# Shaping a nanobody interface against an HNH endonuclease

The target was an HNH endonuclease from Pseudomonadota.

Target sequence: MTTEMMALPDPYVPSLDTCVFTEDEKAAIAKAIATQKPWDWKPGGAEEANLVAAKVKIRDLHRARHGDRCCYCRFPLHGGGHFIVDPEHVLPKSLAAYRPLAYTVWNLGIACKRCNMQYKRAKIDFVVDAVSAAALQDSANYRLVHPNFDLYKEHISISIEMNDDVTLIKYTKQPGSEKGPYTYDYFNLKEREVGSFDAAQGLDVPDDLGKGAQEAQELARKFGQ

Starting nanobody, numbered sequentially along the chain: QLQLQESGPGLVKPSETLSLTCTVSGGLSIIDIGIWGWIRQPPGKGLEWIGHIFWGGITNYNPSLENRVTISVDTSKNQFSLKLSSVTAADTAVYYCARALIDTPNFDHRGQGTLVTVSS

The predicted pose of the binder on its target:
Amino acid sequence: MTTEMMALPDPYVPSLDTCVFTEDEKAAIAKAIATQKPWDWKPGGAEEANLVAAKVKIRDLHRARHGDRCCYCRFPLHGGGHFIVDPEHVLPKSLAAYRPLAYTVWNLGIACKRCNMQYKRAKIDFVVDAVSAAALQDSANYRLVHPNFDLYKEHISISIEMNDDVTLIKYTKQPGSEKGPYTYDYFNLKEREVGSFDAAQGLDVPDDLGKGAQEAQELARKFGQ
Amino acid sequence: QLQLQESGPGLVKPSETLSLTCTVSGGLSIIDIGIWGWIRQPPGKGLEWIGHIFWGGITNYNPSLENRVTISVDTSKNQFSLKLSSVTAADTAVYYCARALIDTPNFDHRGQGTLVTVSS
Repeated sequence: MTTEMMALPDPYVPSLDTCVFTEDEKAAIAKAIATQKPWDWKPGGAEEANLVAAKVKIRDLHRARHGDRCCYCRFPLHGGGHFIVDPEHVLPKSLAAYRPLAYTVWNLGIACKRCNMQYKRAKIDFVVDAVSAAALQDSANYRLVHPNFDLYKEHISISIEMNDDVTLIKYTKQPGSEKGPYTYDYFNLKEREVGSFDAAQGLDVPDDLGKGAQEAQELARKFGQ
Repeated sequence: QLQLQESGPGLVKPSETLSLTCTVSGGLSIIDIGIWGWIRQPPGKGLEWIGHIFWGGITNYNPSLENRVTISVDTSKNQFSLKLSSVTAADTAVYYCARALIDTPNFDHRGQGTLVTVSS
């Protein structure tokens, strides 16, 4: 087995393999994934500190790789400077068979609350072969654009134009991509486009548009905290 | 088709170690994604979860048994095993090996079972 055969093609920078855990962090992770809620386990003391350090490494890695944008919809994840964002699990940690992947960096990304909590949640219907360990790191095993195995812009891209009170959002699905249209539908990205277009033209925008926009901004701030 | 076959002694003396092996055949390797477990049914009682091992080697045991139980894997033979130490008559049961794909304690496949009697 050669080093090249074990290396993953990595479309993002910094590469996943730059996320190196210390031996103490690895030991704490091994204990955490033996619990029912590995991401929420709080053992106290040095073990908890090691888990916190590992999570910070994972979060900072994926923030850099995706430019502080959601890995599924590419919308910015911050709304007023500094905020705390928890990583997203592509194969969900709430399903027992995937619990060992709770701290596995290729299974993690950064997602907005809308994509994570409303659309993806704990579903795996986007996975082709859920049981083959060899398939889990294969781009072809995922029907959506994978945060770590796919370069987003090769499948779908976002354009955001802002002029004072008006924001226009447009997604462009790349010709020939099956993942682009799938991701667009899976996360209902049309809803973002239609809403921005209607608001820009004044359609279905009541006198309380500022209230709706304020509510959306408030939700974004809560997600970032 | 996935098949699970239990093997081991049917009679164990009190205070000794009960040792069973489950051979996995019919398609999947023991190293593929899965949760490999042991359950038992004492005479006239319901099913009791003993423990399981994940495809990565992590184990979880029933708290009432955890100081007496070890589950391990032999990848070269595509097998996983149960050792239950210091047995008593209360450990007499039909023992099943089982696989869960997504969630414990909902094993979706199990073997035929093997009766283990603990008797002097």

All structures and binding outcomes were predictions drawn from modelled complexes, and none was measured.

## CDR3 and CDR1

The first mutant, T104W in CDR3, left predicted binding about the same. Neither it nor the starting design could be placed reliably on the target, so no contact could be assigned to the small threonine or the bulky tryptophan. The starting design remained the template, the best design so far and the parent of the next mutant.

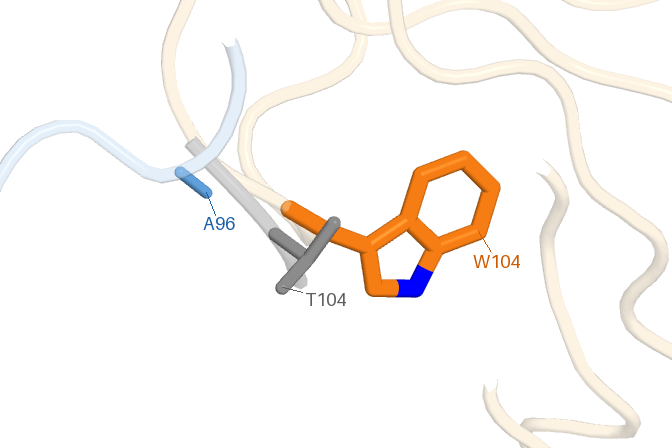
T104W is shown with target Ala96, with the old side chain gray, the new one orange and the target blue. These views use one predicted model apiece and draw its polar contacts as dashes; the text goes by what most predictions agree on, which may be fewer bonds.

I33V, in CDR1, was predicted to bind far more tightly. The complex now had a well-defined arrangement, in which binder Val33 lay against target Tyr98, Val131 and Leu136 and formed a main-chain hydrogen bond with Val131. Valine keeps the branched, nonpolar character of isoleucine with one carbon fewer, and may have settled more easily into this hydrophobic patch, although the parent offered no dependable structure for comparison. This mutant became the template.

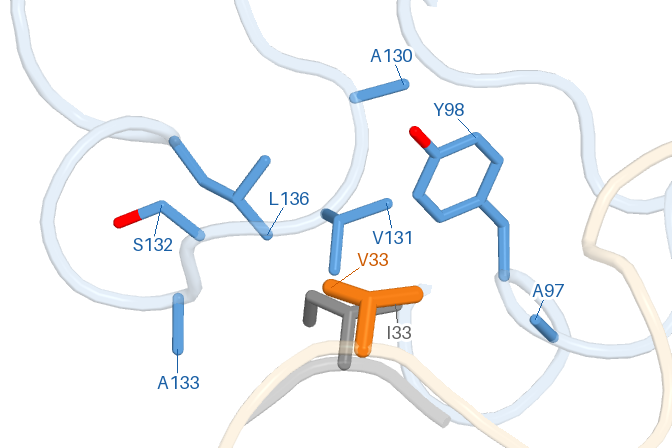
I33V is shown with target Ala97, Tyr98, Val131, Ala133 and Leu136.

The same shortening in CDR3, I102V, made no appreciable difference in silico. Binder Ile102 had rested against target Leu95, whereas valine only grazed Ala96. The Leu95 contact apparently counted for little in this background, and Ile102 was retained.

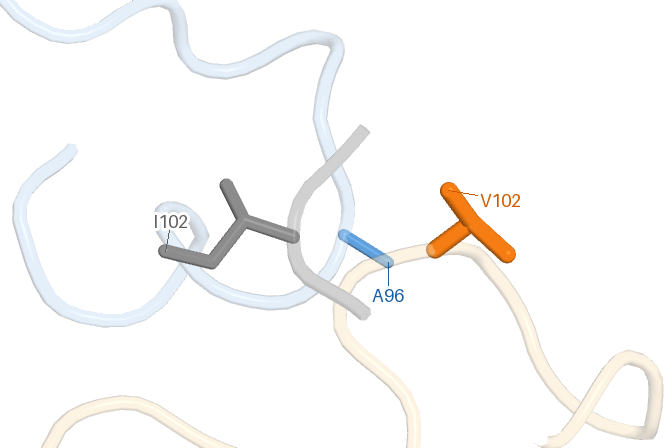
I102V is shown with target Ala96, with the old binder superimposed on the new pose.

## CDR2 and CDR1 around target Pro100 and Ala133

G56L, in CDR2, was predicted to stabilize the complex. Glycine had made no consistent contact, while leucine reached the ring of Pro100 in a target loop. Covering that nonpolar ring with an aliphatic side chain probably supplied the gain. Leu56 joined Val33 in the template.

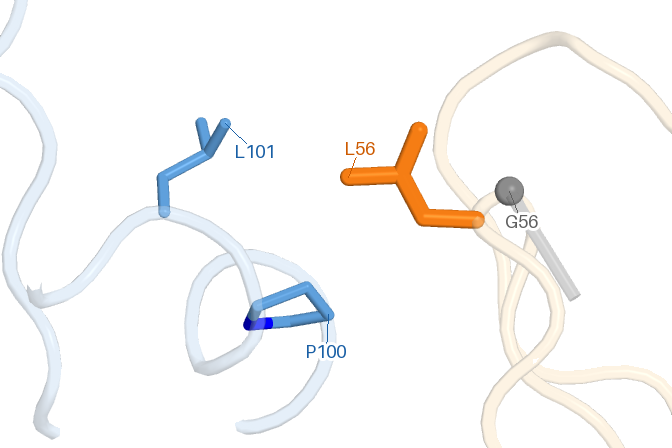
G56L is shown with target Pro100 and Leu101.

At the neighboring CDR2 position, W55V was strongly disfavored by the calculation. Binder Trp55 had lain against target Leu101, Ala133 and Leu136 while hydrogen bonding to the backbone of Ala97. With valine, no reliable binding mode emerged. A small aliphatic group presumably could neither span this surface nor replace the hydrogen bond donor of the indole.

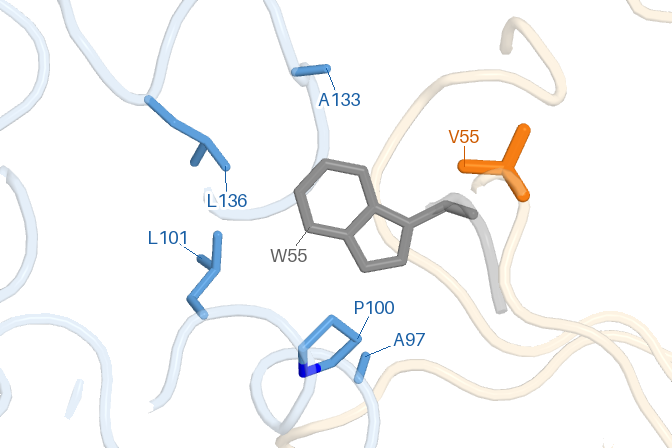
W55V is overlaid on the earlier design's pose, with target Ala97, Pro100, Leu101, Ala133 and Leu136.

Predicted binding was far weaker with D32T in CDR1. Binder Asp32 had sat against the target loop residues Val131 and Ser132 and hydrogen bonded to the backbone of helical Ala133. Aspartate is well suited to accepting a bond from an exposed amide where a helix begins. Threonine, although polar, is neutral and branched and may have missed that geometry; the mutant's placement was uncertain.

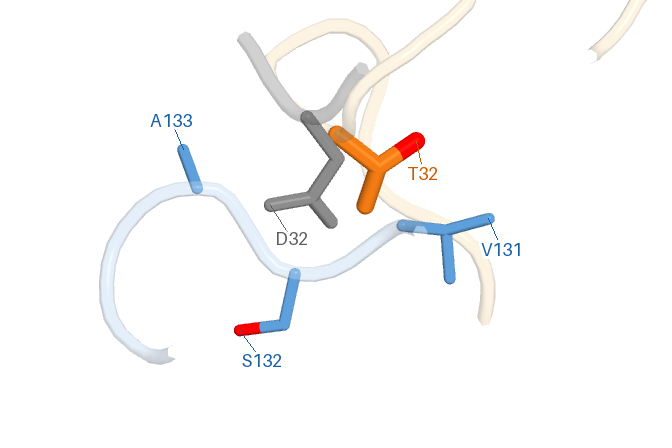
D32T is shown with target Val131, Ser132 and Ala133.

F54N, in CDR2, underperformed the template by a wide margin in silico. The ring of binder Phe54 had covered target Ala97, Arg99 and Pro100, and the asparagine mutant had no well-defined position on the target. A short polar amide was probably a poor substitute for that broad nonpolar face.

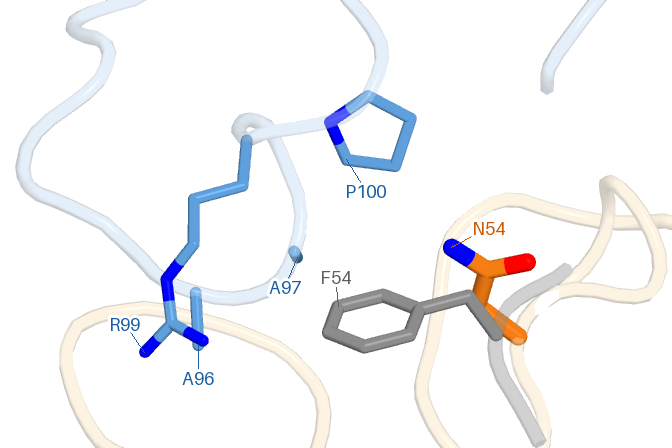
F54N is shown with target Ala96, Ala97, Arg99 and Pro100.

D32L, back in CDR1, was predicted to destabilize the complex greatly, and its model was too uncertain to interpret. Leucine branches at the same carbon as aspartate, but its side chain cannot hydrogen bond to the backbone of target Ala133. Together with D32T, this suggested that neither polarity nor approximate shape was enough at binder position 32.

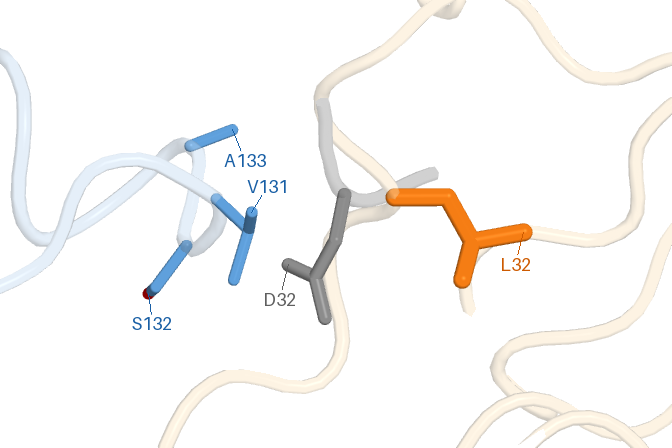
D32L is shown with target Val131, Ser132 and Ala133.

The CDR2 mutant W55F was predicted to bind much more weakly. Phenylalanine still met target Leu101 and Ala133, but lost the contact with Leu136 and the hydrogen bond to Ala97. An aromatic ring thus preserved a recognizable complex where valine had not, yet the reach and ring NH of tryptophan seemed to matter as well. The template still carried only I33V+G56L.

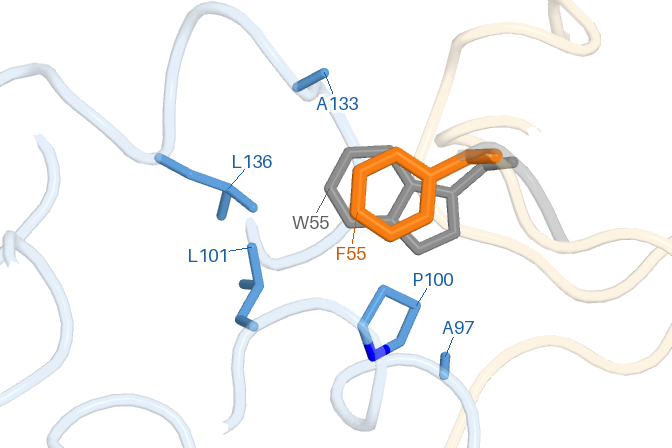
W55F is shown with target Ala97, Pro100, Leu101, Ala133 and Leu136.

## CDR3 along the target helix at Ala96 and Ala97

The CDR3 double mutant L101G+D103E was favored by the calculation. Binder Leu101 had contacted target Val131 and formed a main-chain hydrogen bond with Ala97, whereas glycine merely brushed Ala97. Binder Asp103 had hardly reached target Ala96, while the longer glutamate lay against Ile124.

Between them, binder Ile102 gave up a main-chain hydrogen bond to target Ala96 and gained packing against Tyr98, Ala130 and Val131. Glycine's flexibility may have let the loop settle differently, but neither mutation was tested alone, so the credit belonged to the pair. Both entered the template.

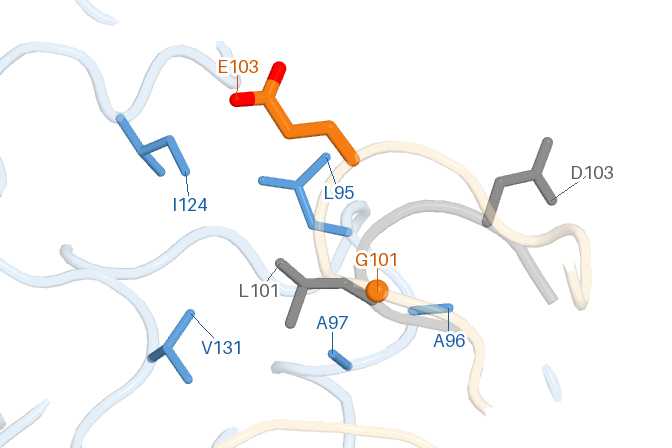
L101G+D103E is shown with target Leu95, Ala96, Ala97, Ile124 and Val131.

## CDR2 beside target Ala34 and Arg99

I58R, in CDR2, made predicted binding far weaker. Binder Ile58 had occupied a nonpolar surface formed by target Ile33, Ala34 and Pro100. Arginine lay against target Ala30 and Ile33 instead, and the hydrogen bond from binder Asn60 to target Arg99 disappeared. A long, positively charged side chain probably suited neither the hydrophobic patch nor the nearby arginine, and Ile58 was kept.

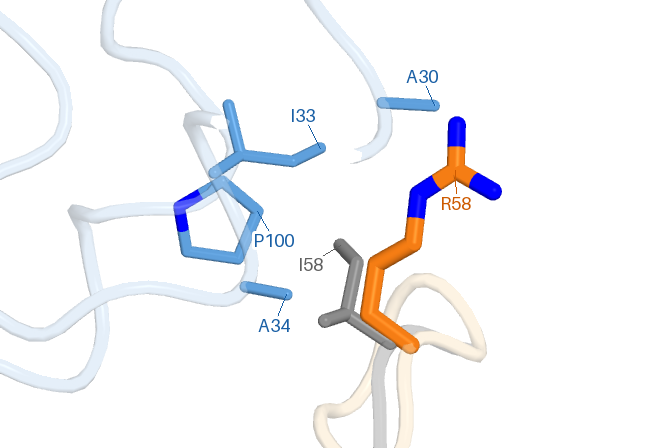
I58R is shown with target Ala30, Ile33, Ala34 and Pro100.

L56K+N60R, also in CDR2, was heavily disfavored in silico. In the template, Leu56 covered target Pro100, and Asn60 hydrogen bonded to target Arg99 and the backbone of Ala34. The mutant gave no trustworthy arrangement. Added positive charge near Arg99 was a plausible cause, as were lost packing and lost hydrogen bonds, but the effects of the two mutations could not be separated. Neither was carried forward.

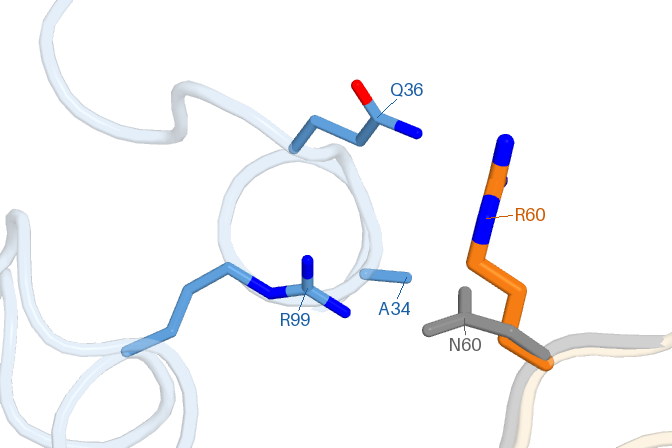
N60R is overlaid on the earlier design's pose, with target Ala34, Gln36 and Arg99.

## The binder loops around target Ala97 and Val131

V33I+F54Y, spanning CDR1 and CDR2, was predicted to bind more weakly. Binder Ile33 kept the contacts valine made in this template and added target Ala133 and Leu136, so isoleucine could be accommodated here. Binder Tyr54 stayed against target Pro100 and hydrogen bonded to Arg99, while binder Asn60 lost its own bond to that arginine. The hydroxyl may simply have displaced an existing partner, or the larger isoleucine may have fitted less comfortably. The pair left this unresolved, and the template was unchanged.

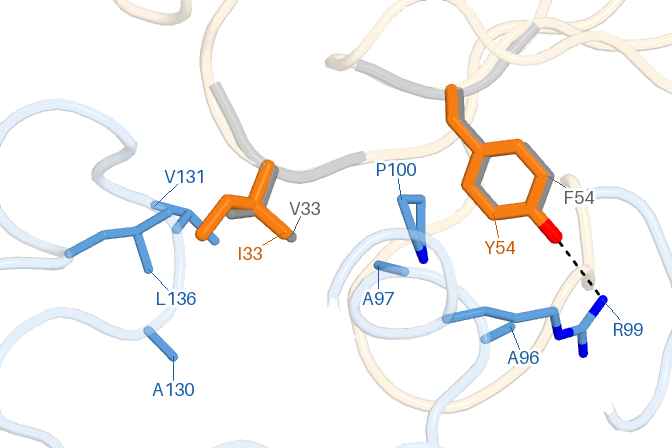
V33I+F54Y is shown with target residues including Ala97, Arg99, Pro100, Val131 and Leu136.

With I31V in CDR1, predicted binding was essentially unaltered. Both side chains made only glancing contact with target Ala133, consistent with a position at the rim of the interface where one carbon matters little. Ile31 stayed.

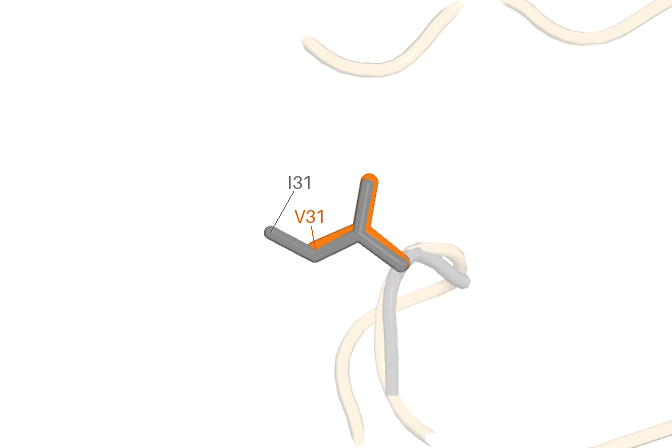
I31V is shown with no target residue near enough to be drawn.

V33Y, in the same loop, was predicted to destabilize the complex severely. Binder Val33 had nestled against target Ala97, Tyr98 and Val131 with its main chain bonded to Val131, and the tyrosine mutant could not be positioned with any certainty. A site that favored valine over isoleucine probably had too little room for a phenol ring, and valine was retained.

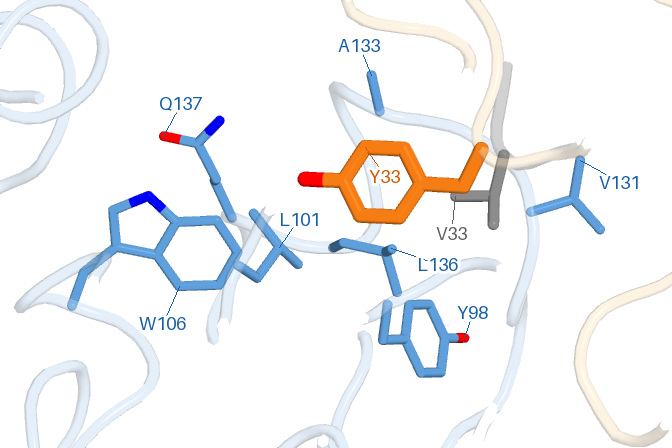
V33Y is shown with target residues including Tyr98, Leu101, Val131, Ala133 and Leu136.

W55F+I102L, combining CDR2 and CDR3, underperformed in silico. Binder Phe55 contacted target Pro100, Leu101 and Leu136, but lacked tryptophan's contact with Ala133 and hydrogen bond to Ala97. Binder Ile102 had spread across target Leu95, Ala97, Tyr98, Ala130 and Val131; leucine retained only the packing with Tyr98, while forming main-chain hydrogen bonds to Ala96 and Ala97. W55F had been very costly alone in an earlier template and probably contributed here, but the effect of I102L was not isolated. Neither mutation was kept.

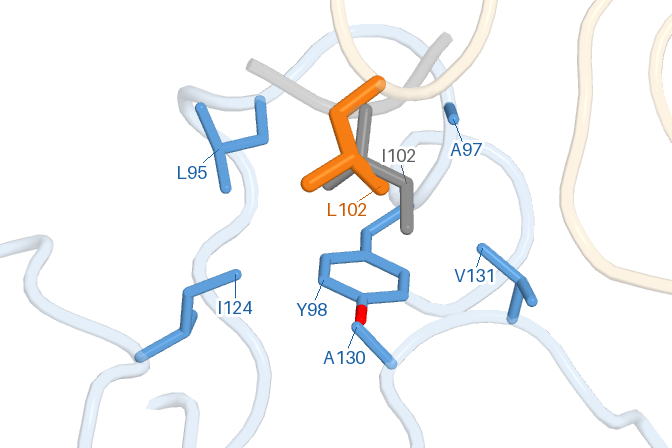
I102L is shown with target Leu95, Ala97, Tyr98, Ile124, Ala130 and Val131.

G34A, in CDR1, was disfavored by the calculation. Glycine and alanine each only skimmed target Ala97, so the contacts did not explain the loss. Gly34 remained in the template.

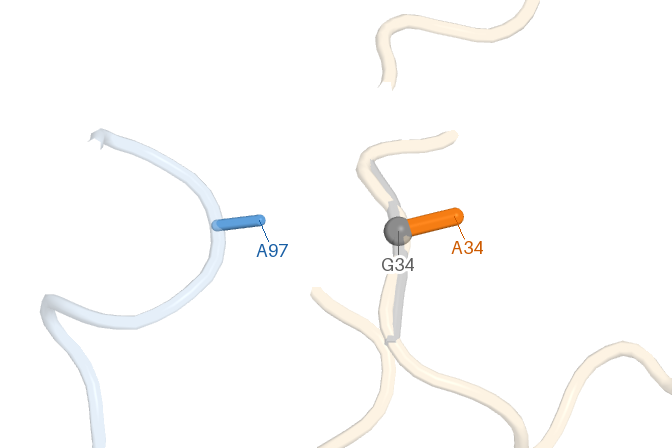
G34A is shown with target Ala97.

## The interface as a whole

The best design was I33V+G56L+L101G+D103E. It had a confidently modelled interface and was predicted to bind far more tightly than the starting nanobody.

Final sequence: QLQLQESGPGLVKPSETLSLTCTVSGGLSIIDVGIWGWIRQPPGKGLEWIGHIFWLGITNYNPSLENRVTISVDTSKNQFSLKLSSVTAADTAVYYCARAGIETPNFDHRGQGTLVTVSS

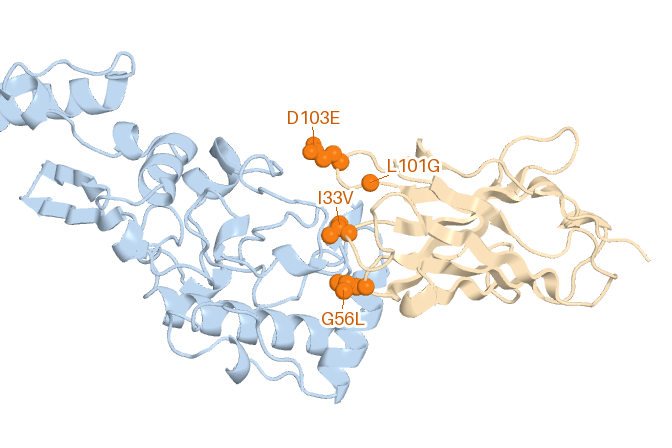
The final complex is shown with the target pale blue, the binder pale orange and the side chains that differ from the start as orange spheres.

The predictions favored a binder that covered the largely nonpolar surface around target Ala97, Tyr98, Pro100 and Val131 while hydrogen bonding to the target backbone. In CDR1, this meant aspartate at position 32, facing the backbone of target Ala133, a compact valine at 33 and glycine at 34. The unmutated Ile35 added packing against target Ala96 and Ala97.

In CDR2, the calculation preferred phenylalanine at 54, tryptophan at 55 and aliphatic side chains at 56 and 58 around target Pro100, with Asn60 bridging target Ala34 and Arg99. In CDR3, it favored Gly101 and Glu103 as a pair, flanking a broadly packed Ile102.

Binder position 31 tolerated a small change. The changes to avoid, according to the predictions, were replacing Asp32, shrinking the aromatic residues at 54 and 55, enlarging residue 33 or 34, and introducing long, positively charged side chains into CDR2 near target Arg99.